Nanobody design against an EfeO-type cupredoxin-like protein

The starting design is a nanobody (VHH) modelled against an EfeO-type cupredoxin-like domain-containing protein from a Rhodospirillaceae bacterium. Structures and binding outcomes here are all computed, with nothing measured. Residues are numbered sequentially along each chain, without an antibody numbering scheme.

Target sequence: MKFLLQSSVVCGFMAFFLASQTPVIAQTDPAVRILTVSIEMRKVVGKRTVRVTQGDRVQLNWQTDEKVELHLHGIDQKTVVLPGAGGTMRFTAEATGRFPVTSHGFGKKAGHHHGPGALMYVEVYPK

Starting design: EVQLVESGGGVVQPGGSLRLSCVASRIISTLTWRAWYRQTPGNQRDWLATIMPGGRAVYADSVKGRFTVSRDNAKNTVYLQMNSLRPEDTALYYCRDLRYDYWGQGTLVTVSS

Modelled complex:
């Protein structure tokens, strides 16, 4: 806390010699924000918006009842989501904004149909 | 703490049937997606079927028509009915809760003459 400064400047550089060589601060990975999104009958179950904070490390775990390819625009994440295996998107939320997720090719259809709008949104809020 | 427990495995002859159960702990919501997998030694777990809270199920091609998944939400339990069993169905069978990513310990099914 602040008691490096209790007495003054002198304590500062003694700590410099020792603290700069501390080999172990247990470096845990920054918390990954893990969110599960389920798609049933070609719609997101529940709320169609995921909200995160700028700087968050985000993992979206997708579940689906039929094969679909998903694109998270603006963050440039795409994945194929399969029944059973699911699908995953991992990113750091660097830019603020509202980023659509679109779906392609529900089922086995080879067509390039985008759904008429976004399947859902990822919203990134300022810190 | 154990969150999912499979049971009902055993030894059965080819062509036989077994029903597996997976009971979830009371701390696990009854409104989650559940799935069945199986694993043979030296291989990855294979997905078999997923059941949604409303009772809809989807199946891997390898088991369609032979396996049926169902659920009883009052008991927080999912079932796997396995019919027309074959020696290649011999495996350790796992259930999984897909929202919380919990796995059971597995129950062994052996199909042998």

The nanobody sits across target strands and their adjoining loops. In CDR1, Trp33 lies against the target's Ser38, Ile39, Glu40, Gln63 and Thr64. In CDR2, Arg56 forms salt bridges with target Glu40 and Asp65, with Met52 and Val58 packed alongside. Framework residues Tyr37 and Trp47 meet the target's Pro83–Gly84 loop, and Leu98 of CDR3 rests on target Gln63. Each candidate makes substitutions in the working design, the best nanobody so far.

1. The first candidate combines Thr32→Ser in CDR1 with Leu98→Ile and Arg99→Leu in CDR3. Thr32 has no lasting contact, Leu98 rests on target Gln63, and Arg99 only grazes target Thr36. Predicted affinity increases, and this becomes the working design. Ile98 now packs against target Gly84 and Ala85, Leu99 covers target Thr36 and Gln63, and Ser32 brushes that glutamine. The backbones of binder Leu31 and Trp33 also gain hydrogen bonds to target Gln63. Better nonpolar packing by CDR3 may let CDR1 settle, though no single substitution can be credited.

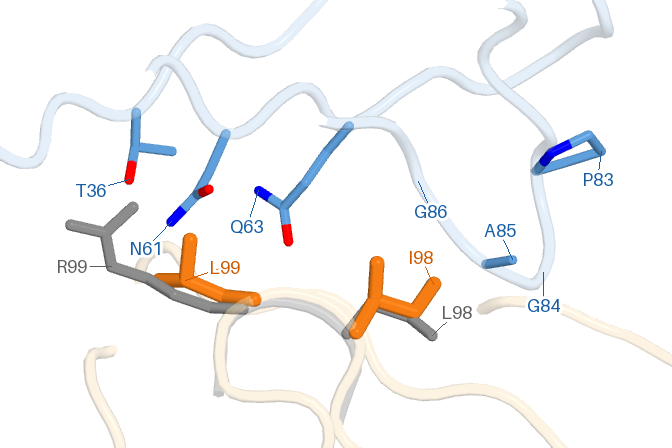
Leu98→Ile and Arg99→Leu near target Thr36, Gln63, Gly84 and Ala85, with old side chains gray, new ones orange and target residues blue. Throughout, dashed lines are the polar contacts of just the one model drawn; the text follows the consensus of the predictions, so the two can differ.

2. Leu31→Ile, Ile98→Leu and Leu99→Gln alter the backbone link to target Gln63 and the CDR3 packing on target Gly84, Ala85, Thr36 and Gln63. The candidate comes out far behind in the prediction. Ile31 loses contact, Leu98 returns to target Gln63, and Gln99 makes a backbone hydrogen bond with target Thr36. Trp33 also loses its backbone bond, suggesting that the isomers leucine and isoleucine are not interchangeable here.

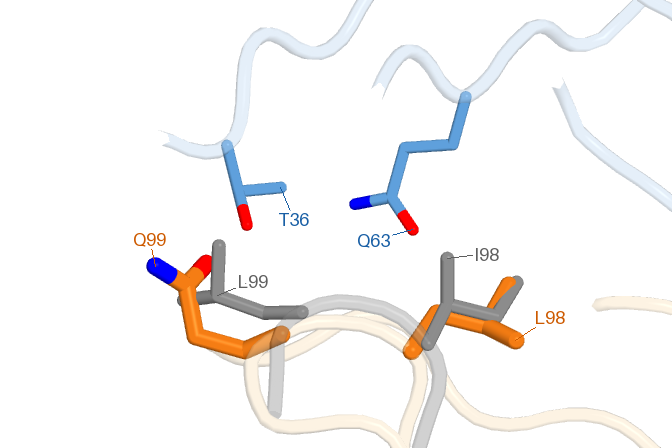
Ile98→Leu and Leu99→Gln beside target Thr36 and Gln63.

3. Trp33→Arg, Ala35→Leu and Met52→Phe come next. Trp33 spans target Ser38 and Gln63 through Asp65, Ala35 skims target Gly84, and Met52 lies on target Glu40 and Asp65. The set is predicted to weaken binding greatly, and no reliable pose emerges. Arginine probably cannot replace the broad indole ring, and the other two bulkier side chains may crowd the interface.

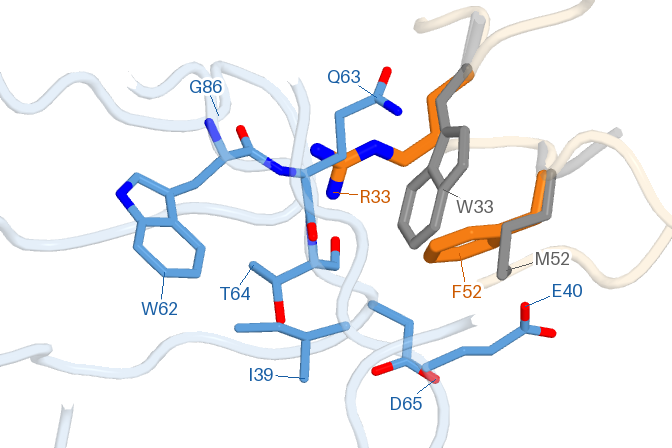
Trp33→Arg and Met52→Phe, overlaid on the earlier pose near target Glu40, Gln63, Thr64 and Asp65.

4. Tyr100→Ile and Asp101→Asn change two CDR3 residues with no steady hold on the target. The pair is predicted to be beneficial and joins the working design. Neither new residue makes a lasting contact, so contacts do not explain the gain. Removing a negative charge or altering the loop's shape might contribute.

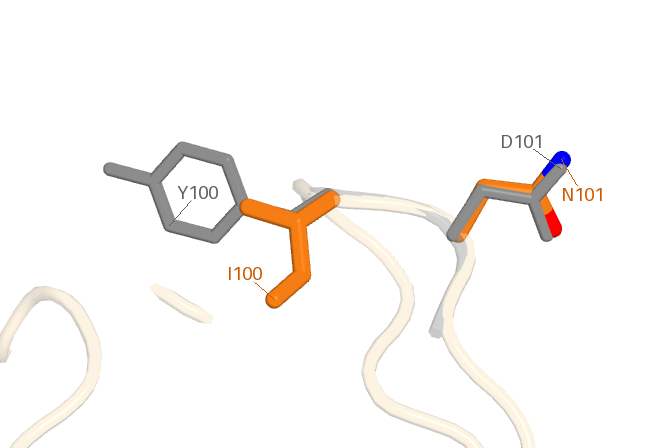
Tyr100→Ile and Asp101→Asn, with no target residue close enough to be drawn.

5. Met52→Arg and Arg56→Tyr replace the CDR2 residues that respectively pack on and form salt bridges with target Glu40 and Asp65. Predicted affinity decreases sharply. The model finds no convincing placement, which suggests that an arginine at 52 cannot make up for losing both the methionine's packing and the charge at 56.

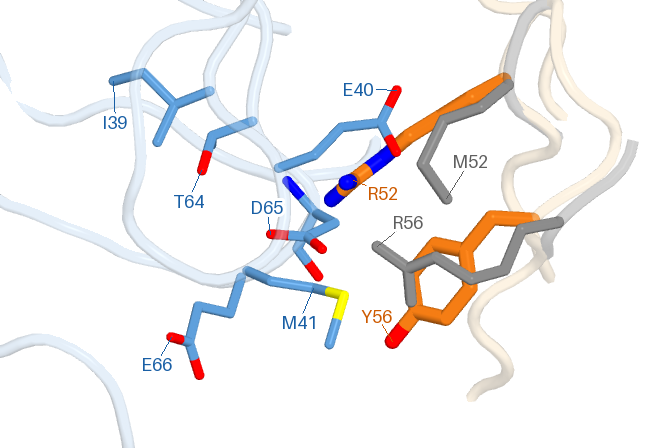
Met52→Arg and Arg56→Tyr, overlaid on the earlier pose near target Glu40 and Asp65.

6. This candidate carries Leu31→Asn, Trp33→Arg and Ile98→His. The original CDR1 residues both make backbone bonds to target Gln63, while Ile98 sits on target Gly84 and Ala85. The combination is predicted to be strongly deleterious, leaving the pose uncertain. Exchanging three hydrophobic side chains for polar ones likely removes too much packing.

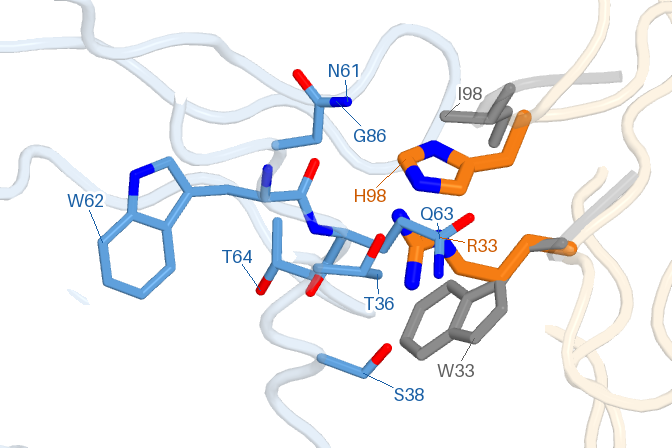
Trp33→Arg and Ile98→His, overlaid on the earlier pose near target Ser38, Gln63 and Thr64.

7. Arg96→Leu and Leu99→Glu both fall in CDR3. In the working design, Arg96 hydrogen-bonds to the backbone of target Gly84 and packs on target Ala85, while Leu99 now lies against target Thr36 and Asn61. The substitutions are predicted to impair binding severely, with no dependable pose. Leucine's side chain cannot donate a hydrogen bond, and glutamate may be costly to bury where a nonpolar group fits.

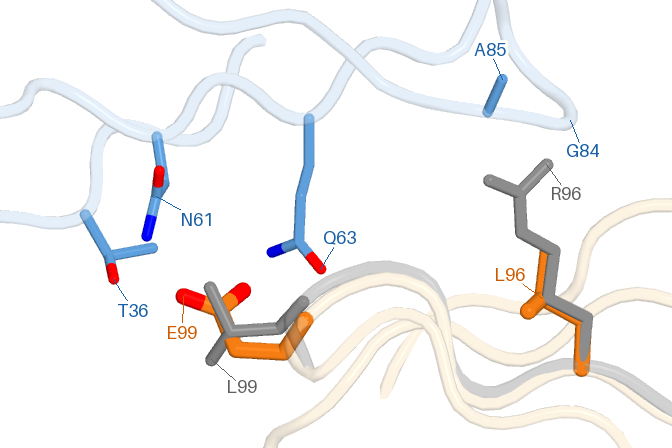
Arg96→Leu and Leu99→Glu, overlaid on the earlier pose near target Thr36, Asn61, Gly84 and Ala85.

8. Ser32→Phe and Ala35→Gly replace small CDR1 residues that only brush target Gln63 and Gly84, respectively. In the prediction, this candidate falls well behind. Neither replacement keeps contact and the nanobody shifts, losing both CDR1 backbone bonds to target Gln63 and the bond from Thr50 to the backbone of target Pro83. These lightly touching positions may help shape CDR1.

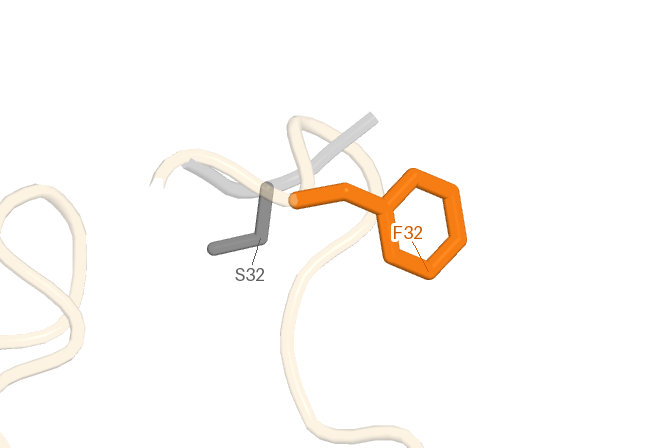
Ser32→Phe, with no target residue near enough to show.

9. Trp33→Leu, Arg56→Ser and Leu99→Val shorten the residues covering the target's Ser38–Gln63 region, its acidic pair and its Thr36–Asn61 patch. A large decrease in affinity is predicted. In a shifted pose, Leu33 reaches only target Gln63 and Val99 hardly meets target Thr36. Ser56 and binder Gly54 hydrogen-bond to target Glu40, but Tyr37 leaves target Gly84. The new bonds apparently cannot repay the lost packing and salt bridges.

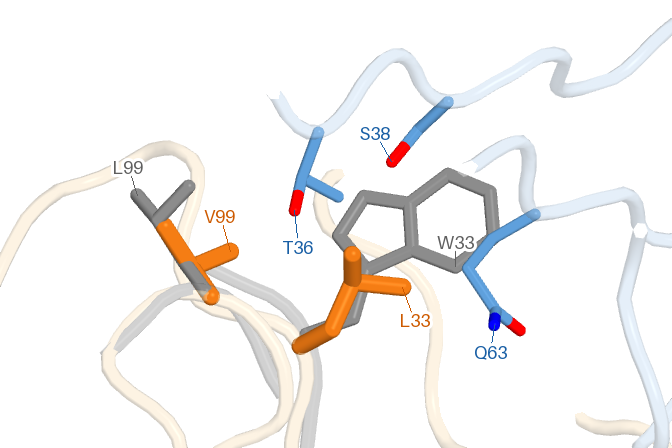
Trp33→Leu and Leu99→Val beside target Thr36, Ser38 and Gln63.

10. Ser32→Asp and Ile98→Phe alter a glancing contact with target Gln63 and the packing on target Gly84 and Ala85. Together they are predicted to weaken binding markedly. Asp32 makes no steady contact, Phe98 lies on target Gln63, and both CDR1 backbone bonds disappear. Leu98 shows the same pattern, so a residue at 98 that leans on this glutamine may interfere with those bonds.

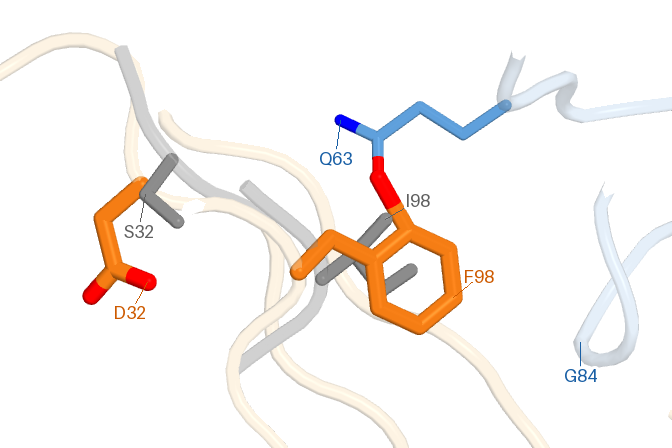
Ser32→Asp and Ile98→Phe near target Gln63 and Gly84.

11. Trp33→Leu, Arg56→Asn and Arg96→Trp touch all three CDRs, at the residues engaging the target's Ser38–Gln63 region, its acidic pair and its Gly84 backbone. Predicted affinity drops steeply, and the complex has no well-defined arrangement. Losing the broad ring and both arginines probably leaves too few anchors.

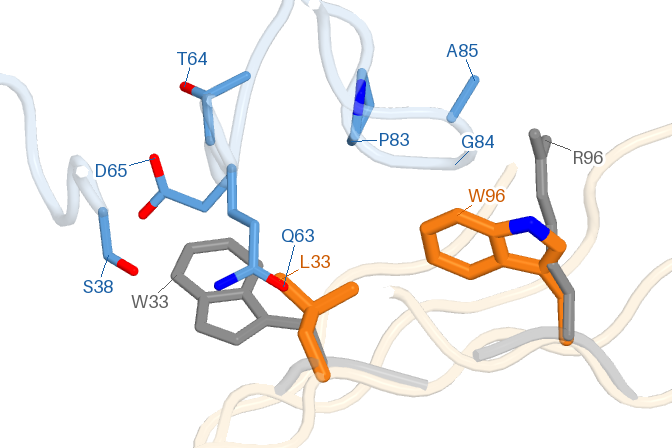
Trp33→Leu and Arg96→Trp, overlaid on the earlier pose near target Ser38, Gln63, Gly84 and Ala85.

12. Trp33→Ala and Met52→His replace two residues that both pack on target Glu40 and Asp65, with Trp33 reaching on to target Gln63. The change is predicted to be highly deleterious, and no credible pose is found. Alanine would leave most of the tryptophan's space empty, and histidine may fit less readily than flexible methionine.

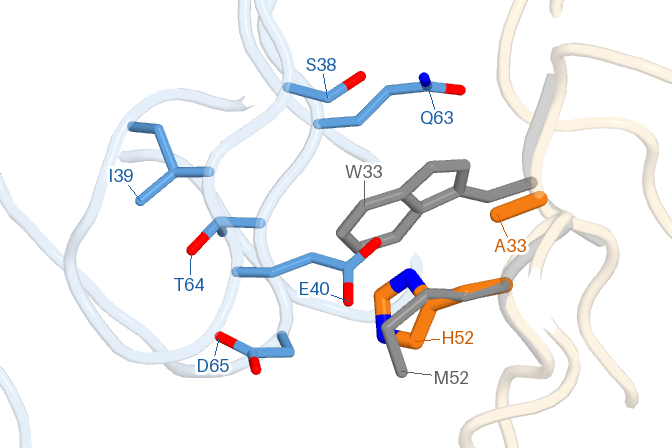
Trp33→Ala and Met52→His, overlaid on the earlier pose near target Ser38, Glu40, Gln63 and Asp65.

13. Arg56→Tyr and Arg96→Leu exchange the partner of target Glu40 and Asp65 and a hydrogen-bond donor to target Gly84. The candidate comes out far behind in the prediction, without a trustworthy pose. Trp33 and Met52 are intact, so their packing seems insufficient without the two arginines.

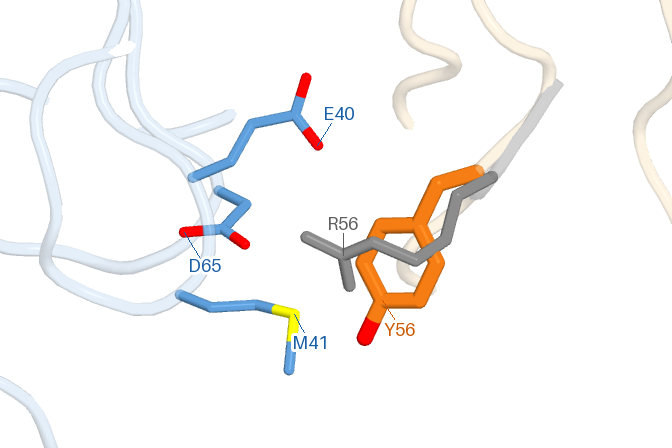
Arg56→Tyr, overlaid on the earlier pose near target Glu40, Met41 and Asp65.

14. Val58→Thr and Leu99→Thr put hydroxyl groups where nonpolar side chains meet target Asp65 and target Thr36 and Asn61, respectively. This is predicted to impair binding. Thr58 bonds to the backbone of target Asp65 and Thr99 bonds to target Gln63, while Leu31 and Trp33 lose their backbone bonds. Thr99 may be competing with CDR1 for the same glutamine.

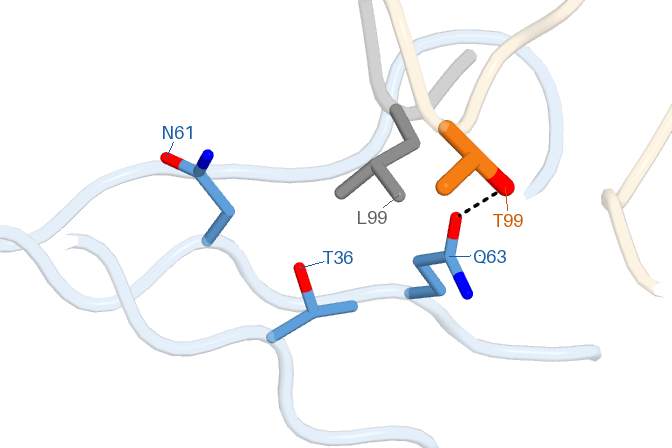
Leu99→Thr beside target Thr36, Asn61 and Gln63.

15. Leu31→Phe, Arg56→Tyr and Leu99→Val change residues that contact target Gln63, the acidic pair, and target Thr36 and Asn61, in that order. Predicted affinity decreases greatly, and the nanobody cannot be placed with confidence. The missing salt bridges are a plausible cause, perhaps compounded by valine's shorter reach.

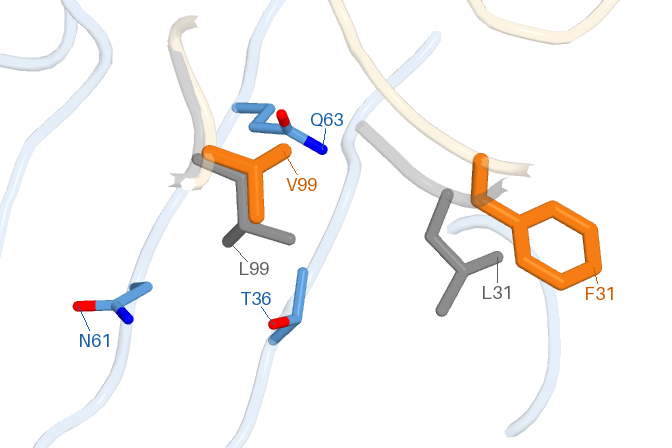
Leu31→Phe and Leu99→Val, overlaid on the earlier pose near target Thr36, Asn61 and Gln63.

16. Leu31→Phe, Thr50→Val and Arg56→Trp replace residues bonded to target Gln63, the backbone of target Pro83, and target Glu40 and Asp65. They are predicted to weaken binding substantially, and no clear pose results. Valine keeps threonine's shape without its hydroxyl and tryptophan has no charge, so two polar anchors are probably lost together.

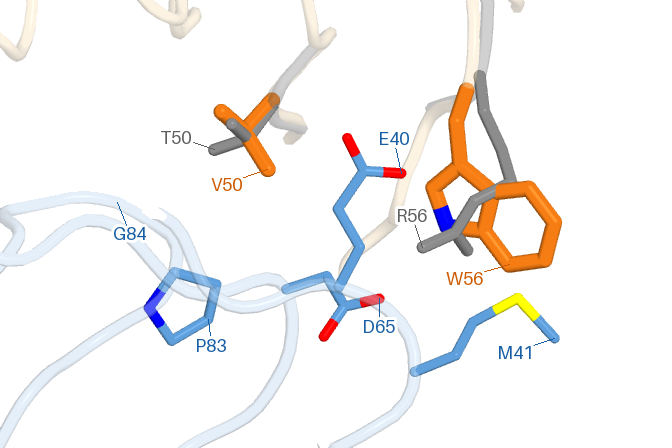
Thr50→Val and Arg56→Trp, overlaid on the earlier pose near target Glu40, Asp65, Pro83 and Gly84.

The best design overall is candidate 4, carrying Thr32→Ser, Leu98→Ile, Arg99→Leu, Tyr100→Ile and Asp101→Asn. It comes out far ahead of the start in the prediction, and its interface is modelled with moderate confidence.

Final design: EVQLVESGGGVVQPGGSLRLSCVASRIISTLSWRAWYRQTPGNQRDWLATIMPGGRAVYADSVKGRFTVSRDNAKNTVYLQMNSLRPEDTALYYCRDILINYWGQGTLVTVSS

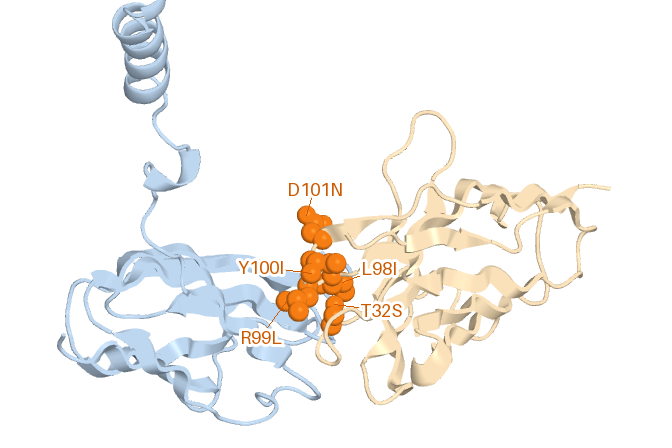
The whole final complex, with the target pale blue, the binder pale orange and side chains that differ from the start as orange spheres.

Because every candidate changes several residues, preferences at single positions remain inferences. The predictions favor a broad aromatic side chain, binder Trp33, across target Ser38, Glu40 and Gln63 through Asp65, with the binder backbone at 31 and 33 bonded to target Gln63. The target's acidic pair, Glu40 and Asp65, suits positively charged Arg56 with nonpolar Met52 and Val58 nearby. The target's Pro83–Ala85 stretch takes hydrogen bonds to its backbone from Tyr37, Thr50 and Arg96, and packing from Trp47 and Ile98. Target Thr36 and Asn61 suit an aliphatic side chain with the reach of Leu99.

The predictions disfavor combinations that replace Trp33, remove either arginine, put bulk or charge at 32, or make 99 short or polar. They also disfavor new contacts with target Gln63 that come at the expense of the CDR1 backbone bonds.